# Side-chain substitutions in a minibinder against a Bacillota nucleotidyltransferase domain

The starting design was a 67-residue minibinder that laid three β-strands against a helical face of its target, a nucleotidyltransferase domain-containing protein from Bacillota.

Target sequence: MKLTRLEQEVLNQFVSHLGQVCPKQIRSVILYGSKARGDSTPDSDLDILLLVKDRRQIDRDKIYDFILDAELEHSIDISLSIYDAKEFDRMTRWQIPFAANVARDGEVLWRV

Starting binder: MNIRAKGLVDGNVVRYAAIVDGKYVRMRVPVSPELAERIRNASKSEAKRLHDRILEENLPRLLRLAQ

The two are predicted to dock like this:
């Protein structure tokens, strides 16, 4: 994993923001894809997996507001995937390709 | 007039954040399920073109929110 200083700062702020706007909902925040593997280009997104207790209870407005601000202010593109942690655990056990790729290459940014 | 804007599809809504002559504005634009799916499945460049078109169609509202 190799991130620019600005990318690291934005992700740190995102993790803090998630804890503030979705208390007790966030189970883990995972970077995956080319940024996590270290084979990204300058145009690559920050691919973020957000695992939550119940995705129907999260404040999508406040989460996506942060993402839009990061894109507008810093030209940092965040691609967000949101799953219930229980569902993702099953996907991992069943070796669904997306979950297998995250298990192989993902970097945990934060975990409860 | 100086406008910078970014759009992002979520469900059947495109969320916009924009800076209009230095003023920060947010706007949500409902879109058809068909258009939302087109945006989700589009390449980055095609999605940008769709977001820009939707923003242009809603420019009067954006400018009014910035007042």
């Amino acid at each position: 994993m190799k991130l620019t200083r600005l990318e690291q700062e934005v992700l740190n702020q995102f993790v803090s923001h998630l804890g503030q706007v979705c208390p007790k909902q966030i189970r883990s925040v995972i970077l995956y894809g080319s940024k996590a593997r270290g084979d990204s280009t300058p145009d690559s997104d920050l691919d973020i997996l957000l695992l939550v207790k119940d995705r129907r209870q999260i404040d999508r407005d406040k989460i996506y507001d942060f993402i839009l601000d990061a894109e507008l202010e810093h030209s940092i593109d965040i691609s967000l995937s949101i799953y219930d942690a229980k569902e993702f655990d099953r996907m991992t056990r069943w070796q669904i390709p997306f979950a297998a790729n995250v298990a192989r290459d993902g970097e945990v940014l934060w975990r409860v | 007039m100086n406008i910078r804007a970014k759009g992002l599809v979520d469900g059947n809504v495109v969320r916009y954040a924009a800076i209009v002559d230095g003023k920060y504005v947010r706007m949500r634009v409902p879109v058809s399920p068909e258009l939302a799916e087109r945006i989700r499945n589009a390449s980055k460049s095609e999605a940008k073109r769709l977001h820009d078109r939707i923003l242009e169609e809603n420019l009067p509202r954006l400018l009014r929110l910035a007042q």

Binder residues L8 and A17 rested on the target's L68, with L8 also reaching Y64, while R4, K6, I19 and Y24 gathered around the target's L72. The binder's R15, R26, R28 and K44 paired with target aspartates, and its D10 with the target's R60.

All structures and effects on binding described here were computed, not measured. Each variant was built on and compared with the baseline, the best design up to that point.

## L8→R + Y16→F

This variant's predicted grip on the target loosened sharply. No reliable pose emerged. Binder L8 had packed against the target's Y64 and L68, whereas Y16 only grazed L68. A charged arginine on that nonpolar patch was the likelier cause, although the pair was not separated.

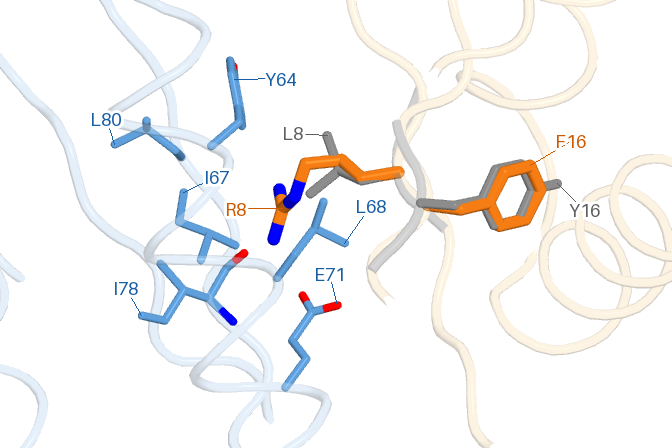
L8→R + Y16→F laid onto the earlier pose near target Y64, I67 and L68, with old side chains gray, new ones orange and target residues blue. Dashes in these pictures mark polar contacts in a single prediction; only those that persist from model to model count as bonds in the text.

## R4→E

Taken on its own, R4→E appeared to disfavor binding in the model. On strand 1, arginine had packed against the target's L72 and hydrogen-bonded to its backbone. Glutamate hardly reached L72, and its side chain cannot donate such a bond. Its negative charge probably also suited this acidic surface poorly.

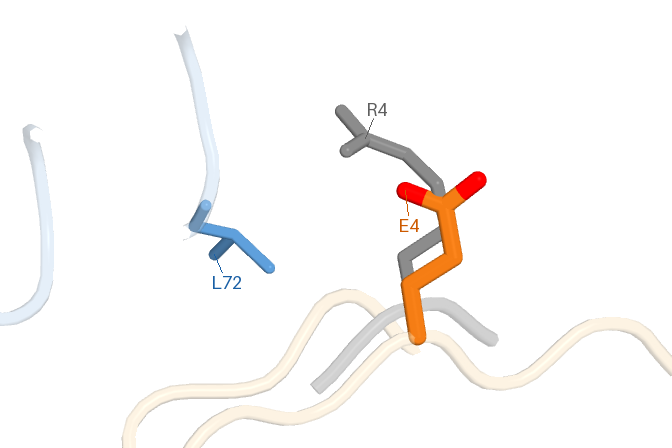
R4→E beside target L72.

## L8→S

The L8→S variant fell far below the baseline in predicted binding. No dependable pose remained. Serine is too small and polar to cover the target's Y64 and L68 as leucine had, so this single substitution pointed to L8 as a hydrophobic anchor.

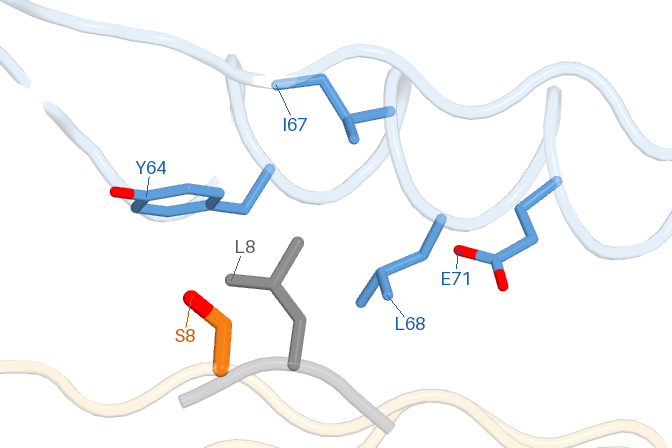
L8→S with target Y64, I67, L68 and E71.

## N41→S + R53→E

The predicted grip neither tightened nor loosened appreciably. Position 41 in the binder's first helix and position 53 in its second made no lasting target contact before or after, which probably explains why even a charge reversal was tolerated.

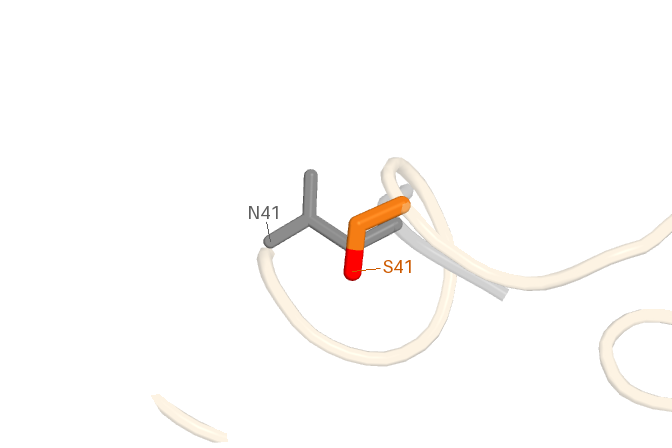
N41→S, with no target residue close enough to draw.

## I19→L

By itself, I19→L was predicted to favor binding strongly, and the variant became the baseline. Both isomers packed against the target's L72 from strand 2. Elsewhere, binder K6 gained a salt bridge to the target's D77, and binder K44 now packed against that aspartate as well. Leucine branches one carbon farther from the backbone than isoleucine, which may have let the sheet settle more closely.

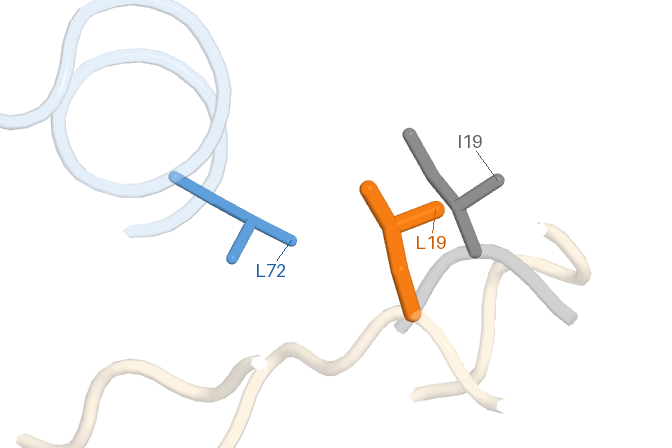
I19→L against target L72.

## D10→K + R26→I

This pair greatly underperformed the baseline in predicted binding. The complex could no longer be placed reliably. Binder D10 had formed a salt bridge with the target's R60 and packed on Y64, and R26 on strand 3 had bridged the target's D65 and D69. Lysine would bring like charges together, and isoleucine would leave the aspartates without that partner. Either could have been responsible.

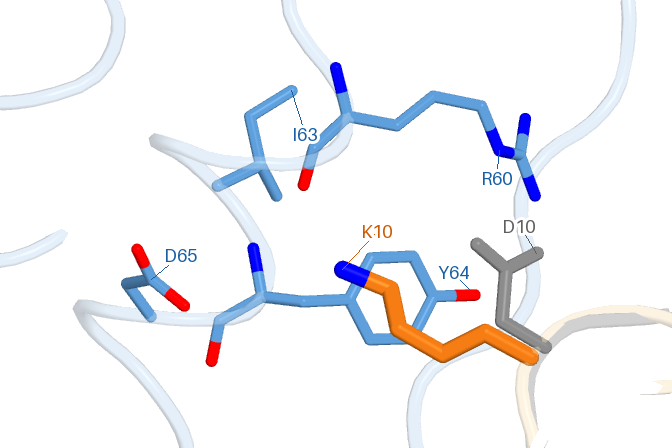
D10→K laid onto the earlier pose near target R60, Y64 and D65.

## K6→M + D10→L

The modelled hold on the target weakened greatly. Again, no convincing pose was found. Binder K6 had laid its chain along the target's E71 and L72 while pairing with D77. Methionine can mimic that chain but not its charge, and leucine at position 10 cannot pair with the target's R60. Lost charge pairing was a plausible cause, though neither substitution was tested alone.

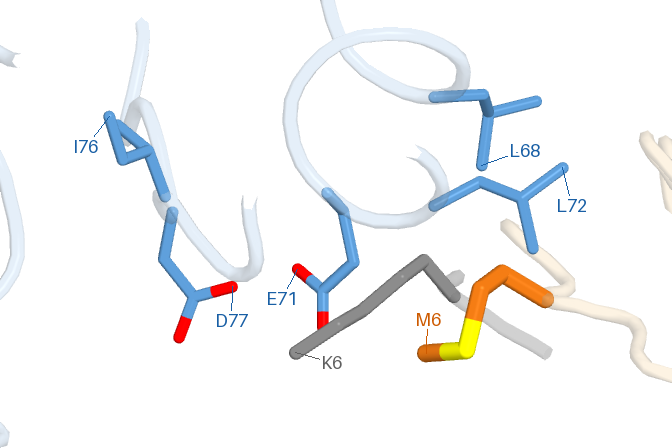
K6→M with target E71, L72 and D77.

## K6→P + G7→A

Together, these substitutions were predicted to disfavor binding strongly. Proline still packed on the target's E71 and L72, but the salt bridge to D77 disappeared. Binder K44 also lost its hold on D77, and Y24 its packing on the target's D69. Position 7 only brushed the target as either glycine or alanine. Proline was the more likely culprit, since it lacks both lysine's charge and the backbone NH used in strand pairing.

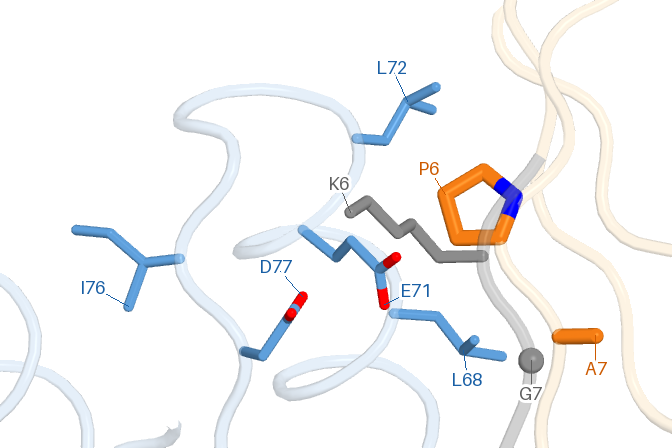
K6→P + G7→A near target L68, E71, L72 and D77.

## L8→W + Y16→M

Predicted binding dropped far short of the baseline, and no pose could be trusted. Binder L8 had by now nestled against the target's Y64, I67 and L68, while Y16 remained marginal. Tryptophan is hydrophobic but may have been too bulky for that space. A contribution from methionine could not be excluded.

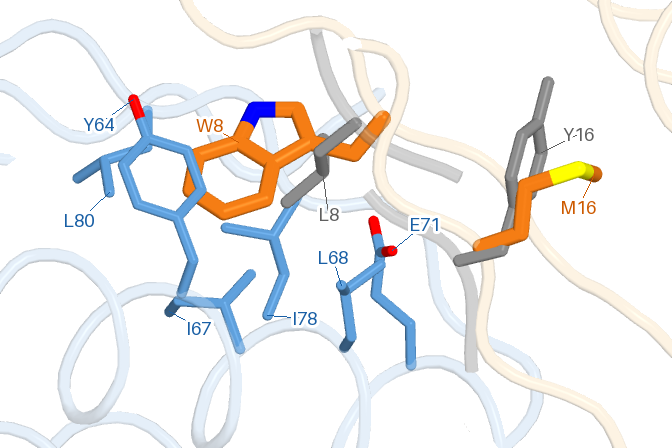
L8→W + Y16→M laid onto the earlier pose near target Y64, I67 and L68.

## Y24→K + L35→E

The predicted grip tightened, and both substitutions were carried forward. On strand 3, tyrosine had hydrogen-bonded to the target's D69 and packed on D69 and L72. Lysine kept the packing on D69 and formed a salt bridge with it, a natural match for an acidic helix. Position 35, in the first helix, had no persistent target contact in either form. The new ion pair was therefore the readier explanation, though it was not isolated.

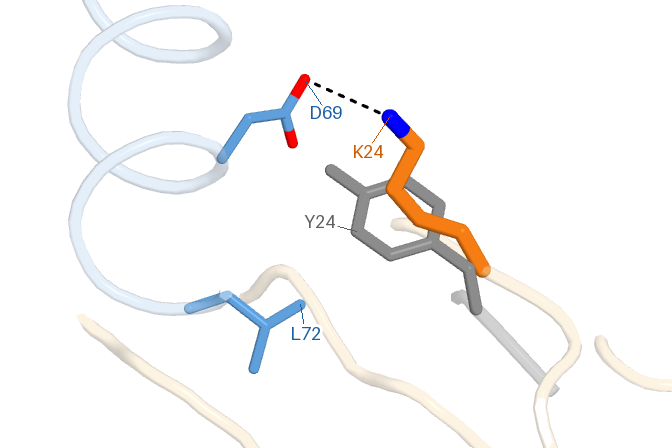
Y24→K with target D69 and L72.

## G7→A + V13→L

As a pair, these substitutions appeared to favor binding in the model, and the variant became the baseline. The contacts did not explain the gain: alanine grazed the target's L68 as glycine had, and position 13 on strand 2 made no steady contact. Alanine may have stiffened strand 1, but leucine could also have contributed. The result strengthened the suspicion that proline had caused the earlier loss with K6→P + G7→A.

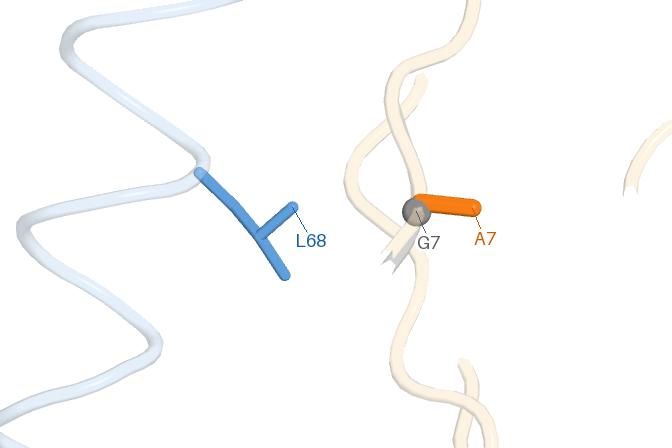
G7→A beside target L68.

## R28→K

The R28→K variant roughly matched the baseline in predicted binding and was not kept. Binder R28, initially paired with the target's D65, was now paired with D61, and lysine preserved that salt bridge. Either positive side chain seemed adequate at this spot on strand 3.

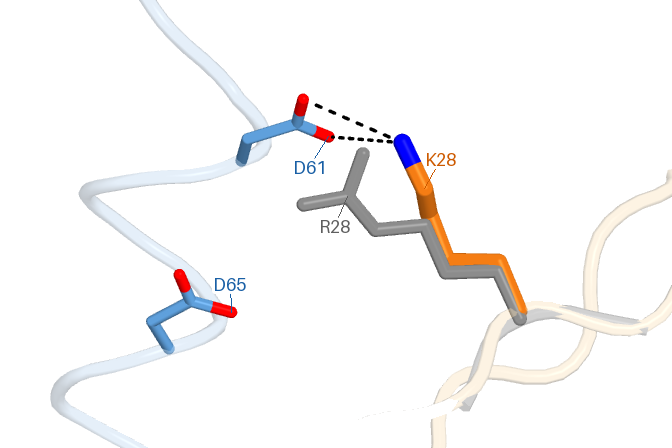
R28→K near target D61 and D65.

## Y16→F + K24→R

The computed grip was about as firm as before, so the baseline stood. Phenylalanine skimmed the target's L68 just as tyrosine had. Arginine kept the salt bridge to the target's D69 and added one to E73, but lost the packing on L72 that K24 made in the baseline, so these changes may have offset each other. Tolerance of Y16→F here also pointed to L8→R as the cause of the first variant's loss.

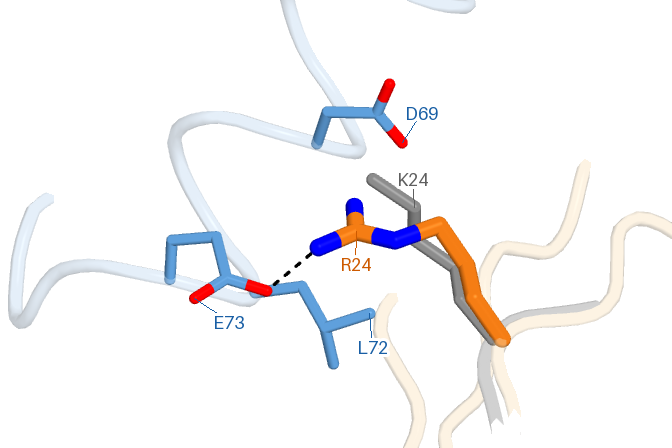
K24→R with target D69, L72 and E73.

## K44→Y

Alone, K44→Y was predicted to disfavor binding. From the binder's second helix, lysine had hydrogen-bonded to the backbone of the target's D43, formed salt bridges with D45 and D77, and packed on D77. Tyrosine kept only a glancing contact with D77. A neutral ring was evidently a poor replacement for a flexible cation among these aspartates.

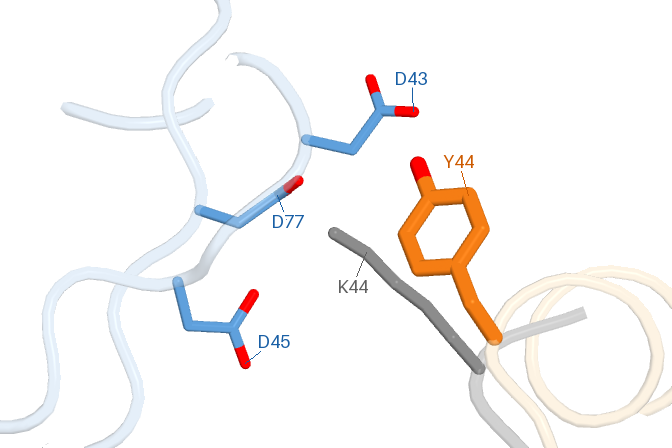
K44→Y near target D43, D45 and D77.

## L8→W + R28→N

This variant trailed the baseline by a wide margin in predicted binding. The binder adopted a different pose, with tryptophan against the target's R60, D61 and Y64 instead of leucine's Y64 and L68. Asparagine lost the salt bridge to D61 and found no steady partner. Both variants containing W8 had thus failed to hold the original pose, consistent with a size limit, although each carried a second substitution.

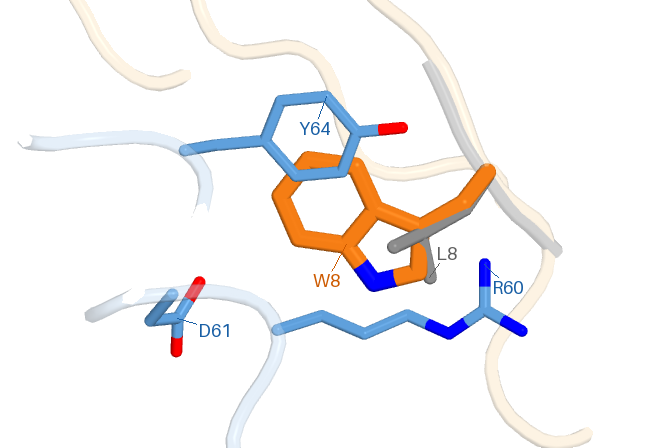
L8→W near target R60, D61 and Y64, with the old binder laid onto the new pose.

## L8→K + N41→S

The predicted grip loosened drastically. The pose changed, and lysine left the target's Y64 and L68 to form a salt bridge with E73. Position 41 stayed out of steady contact, and N41→S had been tolerated earlier, which implicated the lysine. Its new ion pair apparently could not replace the hydrophobic anchor.

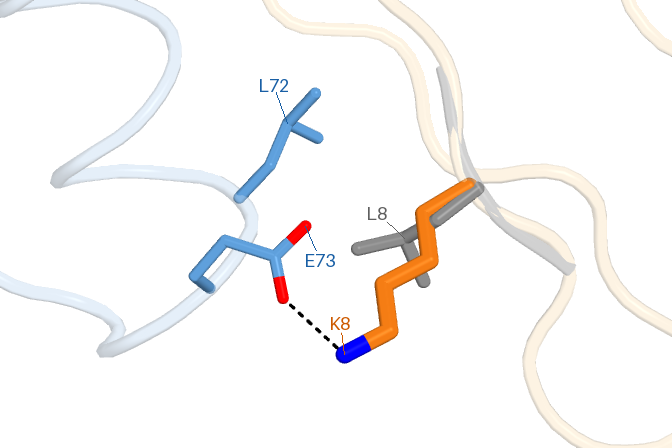
L8→K near target L72 and E73, with the old binder laid onto the new pose.

## The final design

The best design carried I19→L, Y24→K + L35→E and G7→A + V13→L. Its interface was modelled with confidence, and its predicted binding was far better than that of the starting design.

Final binder: MNIRAKALVDGNLVRYAALVDGKKVRMRVPVSPEEAERIRNASKSEAKRLHDRILEENLPRLLRLAQ

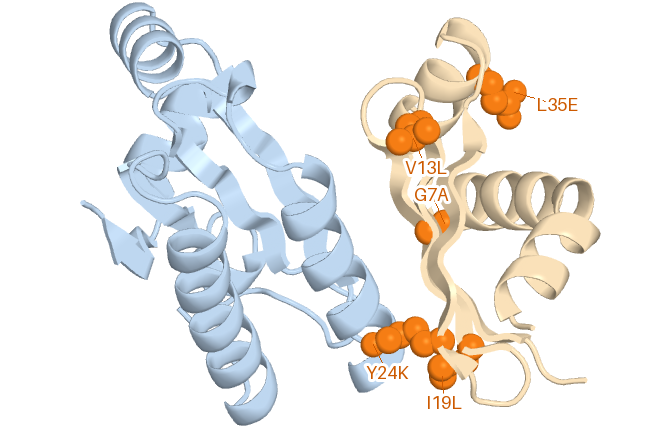
The final complex, with the target pale blue, the binder pale orange and side chains that differ from the start as orange spheres.

## What this target wants from a binder

The predictions favor a closely fitted nonpolar center over the target's Y64, L68 and L72. Binder position 8 wants leucine, as every variant with a smaller, bulkier or charged residue there fared far worse. At position 19, leucine is strongly preferred to isoleucine.

Around that center, the predictions favor complementary charges: R4 at the backbone of the target's L72, K6 and K44 at D77, with K44 also reaching D45, and lysine or arginine at position 24 for D69 and at position 28 for D61. Binder D10 opposite R60, and R26 opposite D65 and D69, also appear worth keeping, although they and K6 were changed only in pairs.

The changes to avoid, on this computed evidence, are replacing L8, neutralizing or reversing the paired charges, and probably placing proline in strand 1.